The target is a HEPN AbiU2-like domain-containing protein from Gammaproteobacteria.

Target sequence: MRREIYPEELGFFYRATGEAIWQLQYVEDALCKFYIMYCVHFNCDCIDRNNAKKKLAKISKLTIGHLIRLLENTGQVQEKMLLDLKEFNSLRKWVVHNSMRENGEDLYTDQGREQFANKVLAFTDMARSIHKGICDSLMHLVTTTGCATEQQIMETAYSEIDRLKGNE

Starting minibinder sequence: MKNSKEKPKNIVLVFQEPLNDDATLEVYFGAKDIGKVLLVIKTDEGDDEFVLDPEESSKVVISFMAYVLVRSKYGPYL

Modelled complex:
Amino acid sequence: MRREIYPEELGFFYRATGEAIWQLQYVEDALCKFYIMYCVHFNCDCIDRNNAKKKLAKISKLTIGHLIRLLENTGQVQEKMLLDLKEFNSLRKWVVHNSMRENGEDLYTDQGREQFANKVLAFTDMARSIHKGICDSLMHLVTTTGCATEQQIMETAYSEIDRLKGNE
Amino acid sequence: MKNSKEKPKNIVLVFQEPLNDDATLEVYFGAKDIGKVLLVIKTDEGDDEFVLDPEESSKVVISFMAYVLVRSKYGPYL
Repeated sequence: MRREIYPEELGFFYRATGEAIWQLQYVEDALCKFYIMYCVHFNCDCIDRNNAKKKLAKISKLTIGHLIRLLENTGQVQEKMLLDLKEFNSLRKWVVHNSMRENGEDLYTDQGREQFANKVLAFTDMARSIHKGICDSLMHLVTTTGCATEQQIMETAYSEIDRLKGNE
Repeated sequence: MKNSKEKPKNIVLVFQEPLNDDATLEVYFGAKDIGKVLLVIKTDEGDDEFVLDPEESSKVVISFMAYVLVRSKYGPYL
């Protein structure tokens, strides 16, 4: 049965899509930082060994698709992590490109609203899971090198949060 | 120009911050030595380079990791 979407329903979709985009950006940022730590800081020979090309320095501008390819080419990233990232990247393309296009028709039926909500929420859940996995891997990498302890990193992070909140 | 001061292959600019109107701080990973951080202070008059020892470089790594966590404060890790 078709009907106009209720204001509360539309508000939910705005917030759900907004969170999805926000969590996507966390994944992109964390993956960029993982690449920098793993491939540049601690293993700088593994990427440039085959080609002496000058590289413009702002890895943060690479797309998640490019980062996944770079990580895959190292041969040192777990296959399950690469598979999860590739699946996530396919869902990212749907969230970014198709969700707006489908809004005009899917929002008029109960089935369309439910399907859209399920896909957006599933993407957000996957983004949160992948992000936690990347941060766990980063923490493990940094702490097993003897470079820093988890306590030092967490204390610094909480101190910065206190500063940003205005607590000194 | 004739020496081996050409840029290292895998050097990455990770931070760039103005210090004042005349100077910019740049922080690089992947400099000449594995696990060492390169600081560059760029001015109109030239660049000053400082290769941090492992202890100082570790402080930069701690800050880098902490900022990853802070930027995703509303994510699943914090």

All structures and outcomes here were computed rather than measured, with the effect of each change inferred from a model's prediction of the complex.

The first candidate carried Pro76Gly, in the loop following the binder's helix, and the change was predicted to stabilize the complex. Proline had rested against target Arg128, His131 and Lys132, whereas glycine only grazed Arg128. However, the backbones of binder Tyr74 and Gly75 now formed hydrogen bonds to Arg128, and binder Tyr77 traded target Met139 for Lys132. Proline restricts the backbone and glycine frees it, so the tail may have settled into a better fit. This candidate became the reference.

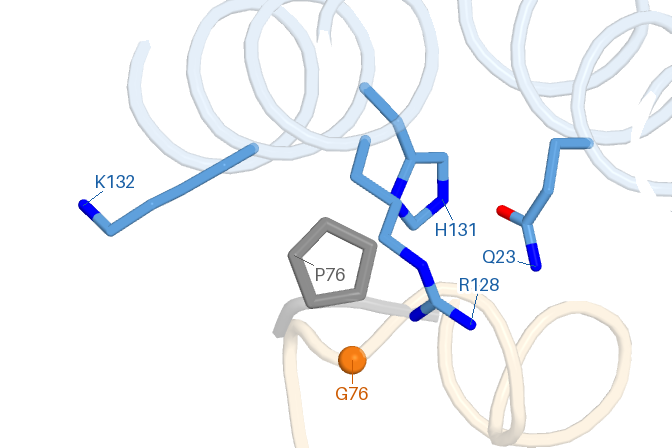
Pro76Gly near target Gln23, Arg128, His131 and Lys132, with the old side chain in gray, the new one in orange and target residues in blue. In every panel, a dashed line is a polar contact in that particular model; some don't hold up in repeat predictions, and the text doesn't count them.

Gln16Arg, on the binder's first strand, left predicted binding essentially unchanged. Neither glutamine nor arginine made a lasting contact with the target, so the added positive charge apparently had nothing to act on. The reference kept its glutamine.

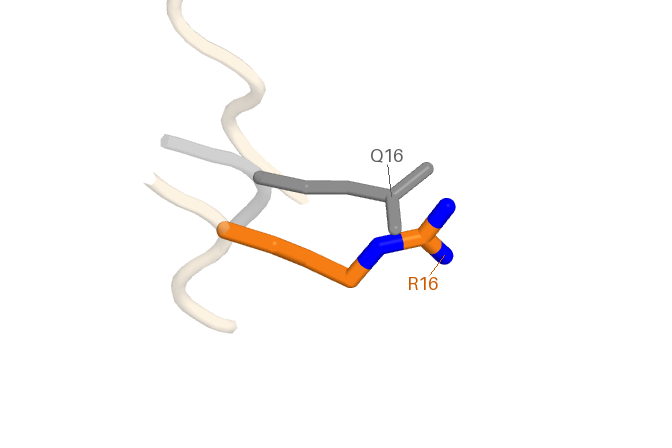
Gln16Arg, with no target residue near enough to be drawn.

With Lys9Gln, in the loop before that strand, the binder was about as likely to bind as the reference, by the model. Lysine had placed its positive charge near target Arg49. Neutral glutamine removed this pairing and brushed target Lys53, but the change brought no advantage and was not kept.

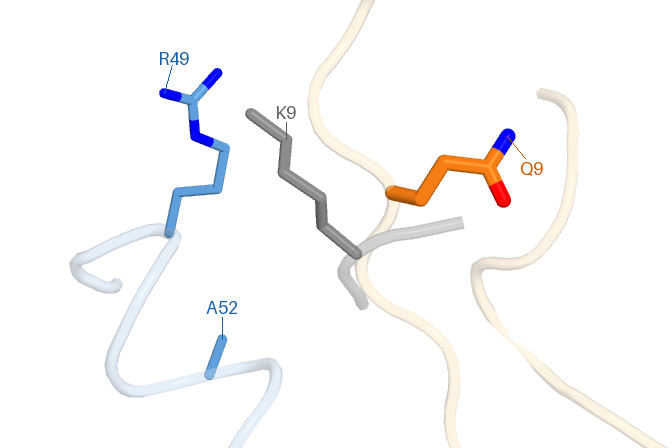
Lys9Gln, shown with target Arg49 and Ala52.

Reversing the charge with Lys9Glu also made no appreciable difference to the predicted stability of the complex. Glutamate could in principle have paired with target Arg49, but it formed no persistent contact. A complementary charge may offer little when its loop does not hold it beside a partner.

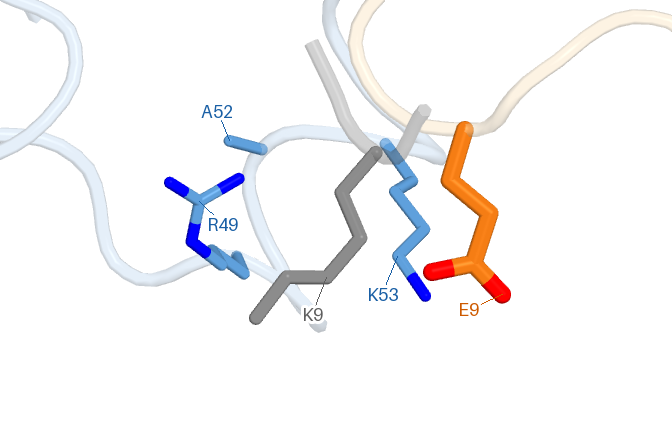
Lys9Glu, shown with target Arg49, Ala52 and Lys53.

Lys9Gly gave a predicted binder on a par with the reference. Removing the side chain again took the positive charge away from target Arg49, and glycine made no regular contact of its own. Since all three replacements were tolerated alike, any repulsion from the lysine was probably unimportant. Lys9 stayed.

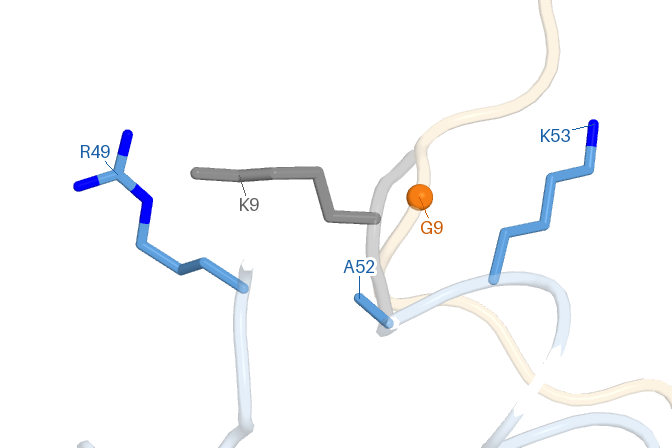
Lys9Gly, shown with target Arg49, Ala52 and Lys53.

Gly75His, at the end of the binder's helix, was predicted to destabilize the complex. Histidine preserved the backbone hydrogen bond to target Arg128, lay against Gln23 and Tyr26, and hydrogen-bonded to Gln23. Its neighbors lost ground, however: binder Ser72 no longer nestled against target Tyr26 and His131, and Tyr74 lost its backbone hydrogen bond to Gln23. The new side chain seemed to displace existing interactions, and glycine was retained.

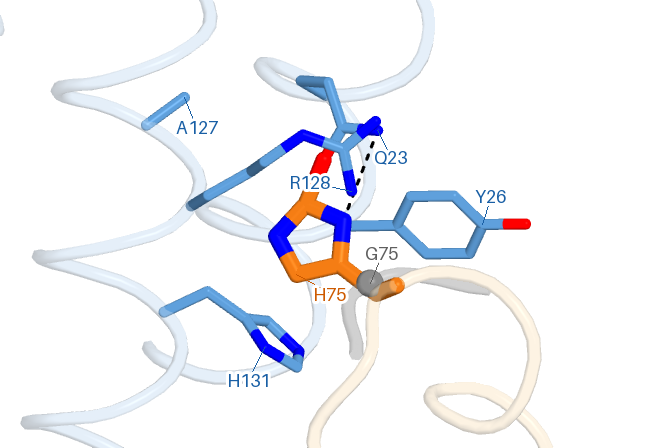
Gly75His among target Gln23, Tyr26, Ala127, Arg128 and His131.

Tyr77Leu, in the binder's tail, made binding less likely, by the model. Tyrosine had lain along target Lys132, Cys135 and Asp136, with a hydrogen bond to Asp136. Leucine kept Lys132 and Cys135 and reached His131, but lost Asp136 altogether. Binder Leu69 and Ser72 also gave up some packing. The site appeared to suit a broad ring with a polar tip better than a purely aliphatic side chain, so tyrosine remained.

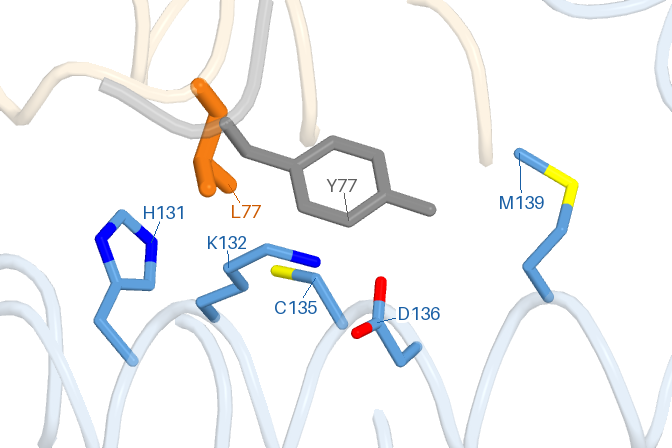
Tyr77Leu beside target His131, Lys132, Cys135, Asp136 and Met139.

The candidate with Phe64Tyr, in the binder's helix, was a better predicted binder. Phenylalanine had touched target Lys33 and Met37, while tyrosine touched only Met37 and showed no new hydrogen bond, so the local contacts did not explain the gain. Farther away, some contacts were exchanged for others: binder Leu13 met target Ala52, and binder Phe29 moved from target His41 to Val40, which also formed a backbone hydrogen bond with binder Lys32. The binder's sheet may have seated itself differently. This became the reference, carrying Pro76Gly + Phe64Tyr.

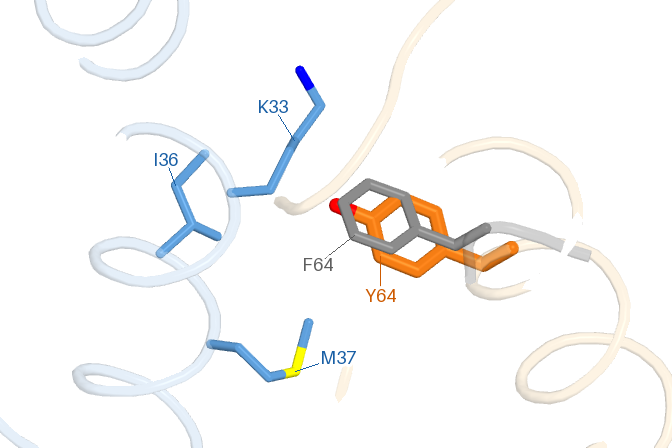
Phe64Tyr next to target Lys33, Ile36 and Met37.

Ala31Tyr, in the loop after the binder's second strand, was predicted to destabilize the complex severely. Alanine had made only glancing contact with target Val40, and tyrosine found no stable partner. Binder Lys32 lost both its backbone hydrogen bond to target Val40 and its contact with Phe42, while binder Ile34 left target Met37. The large ring probably could not be accommodated with the loop lying close to the target. Alanine was kept.

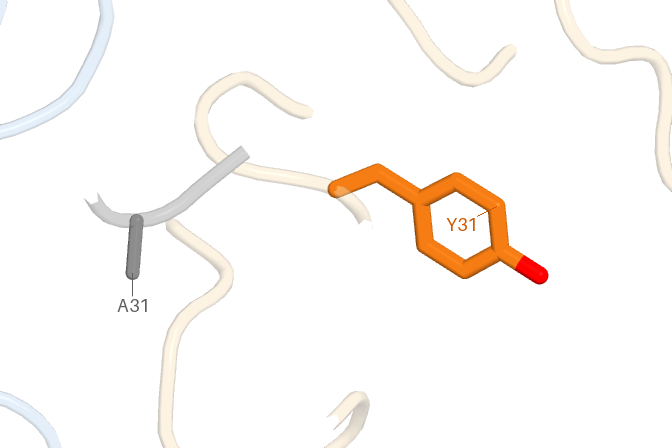
Ala31Tyr, with the old binder superimposed on the new pose and no target residue close enough to draw.

Val70Phe, in the binder's helix, produced a poorer predicted binder. Valine had fitted against Ala157, Glu160 and Ile161 on the target's C-terminal helix. Phenylalanine kept the latter two and extended to Leu164, but lost Ala157, and binder Ser72 lost its packing against target His131. A close fit beside the small alanine may have mattered more than added hydrophobic surface, and the change was discarded.

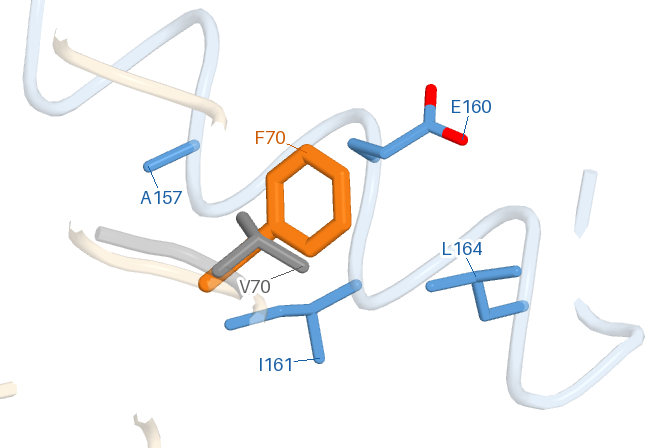
Val70Phe against target Ala157, Glu160, Ile161 and Leu164.

With Val40Gln, on the binder's third strand, binding became far less likely, by the model. Valine had supported the side chain of target Arg49, whereas glutamine made no sustained contact. Binder Ile11 and Tyr28 lost Arg49 too, and Leu13 lost target Ala52, although the binder's loop around Gly35 regained some earlier contacts. Arginine has a long nonpolar stem, and valine, which also favors strands, probably helped form a platform for it. The reference kept valine.

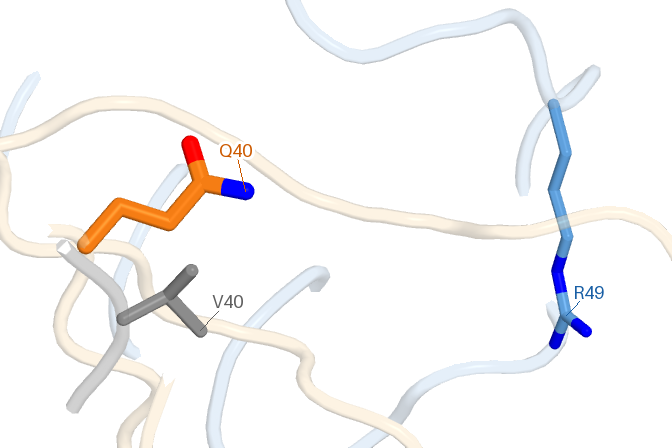
Binder Val40Gln, shown with target Arg49.

Leu78Val, at the binder's C-terminus, was predicted to make the complex less stable. Leucine had contacted target Met154, Ala157 and Tyr158, with a backbone hydrogen bond to Tyr158. The shorter valine touched Met154 and Ile161 but lost the other interactions, and the distant binder residues Phe29 and Lys32 let go of target Val40. Leucine's reach seemed useful for anchoring the tail, and it stayed.

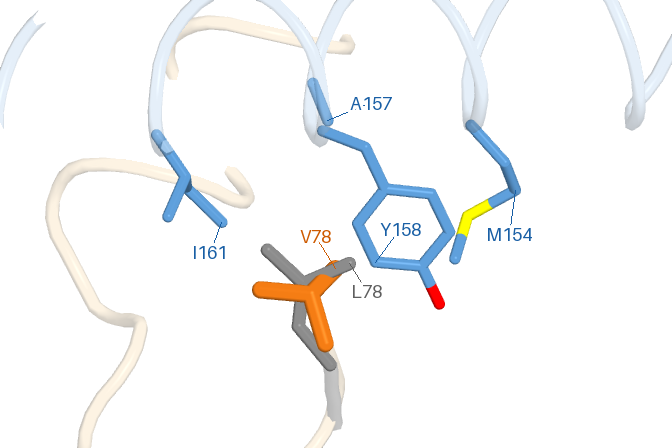
Leu78Val near target Met154, Ala157, Tyr158 and Ile161.

The Tyr64Glu candidate was less likely to bind than the reference, by the model. Tyrosine had leaned on target Met37, but glutamate held no consistent contact, even with the positive Lys33 nearby. Both aromatic residues tried here had engaged the methionine, suggesting that this helix position needed a nonpolar face more than a negative charge. Tyrosine was retained.

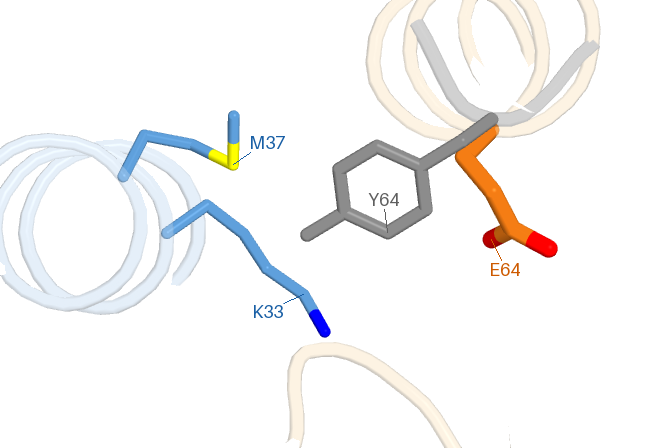
Tyr64Glu, shown with target Lys33 and Met37.

Val70Leu yielded a much poorer predicted binder. Like phenylalanine, leucine contacted target Glu160, Ile161 and Leu164 while losing Ala157. Contacts shifted across the sheet as well, with binder Val14 leaving target Ile36 and binder Phe29 and Lys32 leaving target Val40. Both larger residues may have disturbed the spacing between the binder and target helices, though the local contacts did not reveal why leucine fared worse. Valine again remained.

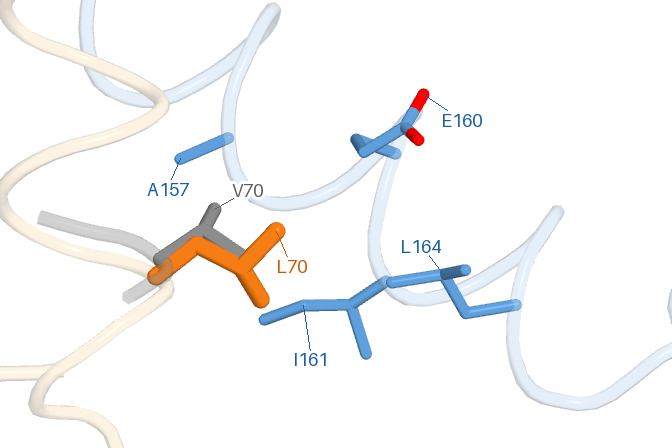
Val70Leu against target Ala157, Glu160, Ile161 and Leu164.

Val12Phe, on the binder's first strand, neither stabilized nor destabilized the predicted complex to any clear degree. Valine had touched target Val40, and phenylalanine kept that contact while spreading to Cys39, Asn43 and Asp45. There was evidently room for a ring, but covering this partly polar surface seemed to add little. The change was not carried forward.

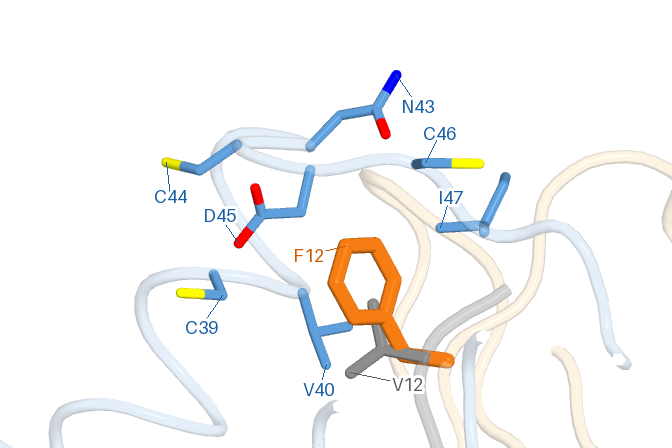
Val12Phe beside target Cys39, Val40, Asn43, Cys44, Asp45, Cys46 and Ile47.

On the same strand, Phe15Asp lowered the likelihood of binding, by the model. Phenylalanine had only skimmed target Leu56, and aspartate had no lasting partner. The effects extended to its neighbors, as binder Leu13 lost target Ala52 and Leu56, and Val14 lost Ile36. Aspartate is charged and poorly suited to strands, so it may have unsettled this hydrophobic stretch. Phenylalanine was kept.

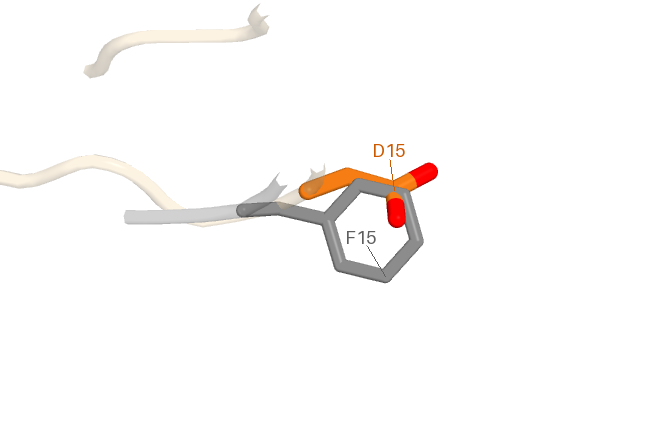
Phe15Asp, with the old binder overlaid on the new pose and no target residue within drawing range.

Lys42Glu, on the binder's third strand, was predicted to stabilize the complex. Lysine had made no dependable contact, whereas glutamate formed a salt bridge with target Lys53, and the only loss elsewhere was binder Lys32's contact with target Phe42. The negative charge suited the basic patch around target Arg49 and Lys53. Unlike the glutamate tried at binder position 9, this one sat on a strand, which probably held it within reach of its partner. The candidate became the reference.

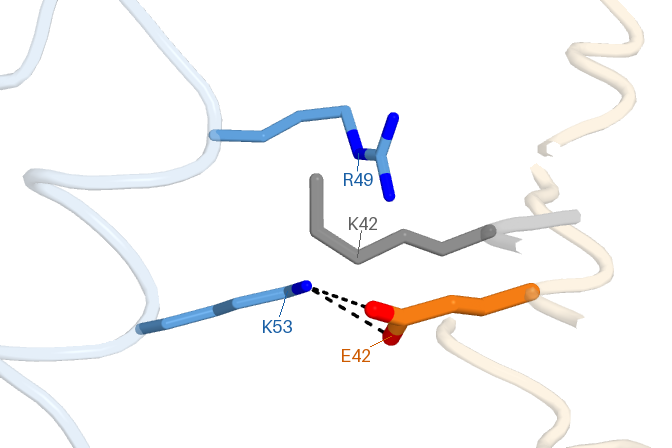
Lys42Glu, shown with target Arg49 and Lys53.

Lys32Arg, in the loop after the binder's second strand, left the likelihood of binding about the same, by the model. Both residues hydrogen-bonded to target Val40 through the backbone, an interaction that a swap between two basic side chains could readily preserve. A new contact between binder Asn10 and target Asp45 brought no evident benefit, and lysine stayed.

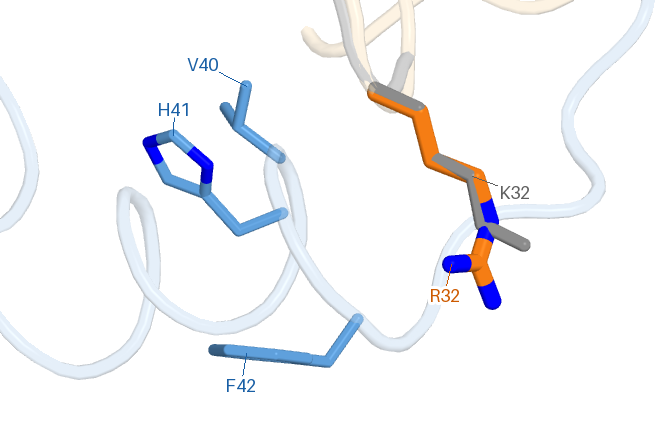
Lys32Arg near target Val40, His41 and Phe42.

The best design overall combined Pro76Gly + Phe64Tyr + Lys42Glu. It was a much better predicted binder than the starting design, and its interface was modelled with confidence.

Final minibinder sequence: MKNSKEKPKNIVLVFQEPLNDDATLEVYFGAKDIGKVLLVIETDEGDDEFVLDPEESSKVVISYMAYVLVRSKYGGYL

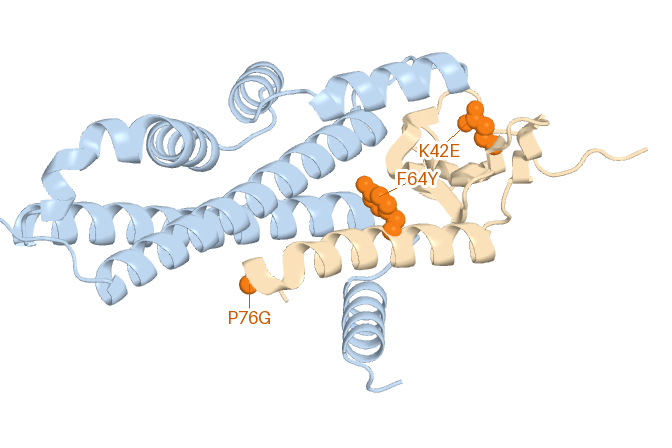
The whole final complex, with the target in pale blue, the binder in pale orange and the side chains that differ from the start as orange spheres.

Along the binder's helix, the predictions favored closely fitted nonpolar side chains. Binder Ile62, Met65, Ala66 and Leu69, none of them varied, covered a surface that included target Cys135, Leu138, Met139, Ile153 and Ala157, while binder Arg71 formed a salt bridge with target Asp29. Binder position 64 did best with tyrosine against target Met37, and position 70 with compact valine against Ala157. Beyond that, the model preferred glycines at binder positions 75 and 76, tyrosine at 77 to reach target Asp136, and leucine at 78 beside target Met154 and Tyr158.

On the sheet, the predictions favored a hydrophobic first strand, including binder Phe15, and valine at binder position 40 to support target Arg49. They also favored well-placed acidic residues, with binder Glu42 joining Glu26, Asp47 and Glu49 around target Arg49 and Lys53. Binder positions 9, 12, 16 and 32 tolerated the changes tried. The changes to avoid, by the model, were added bulk at binder positions 31, 70 and 75, polar or charged replacements at 15, 40 and 64, and shorter side chains at 77 and 78.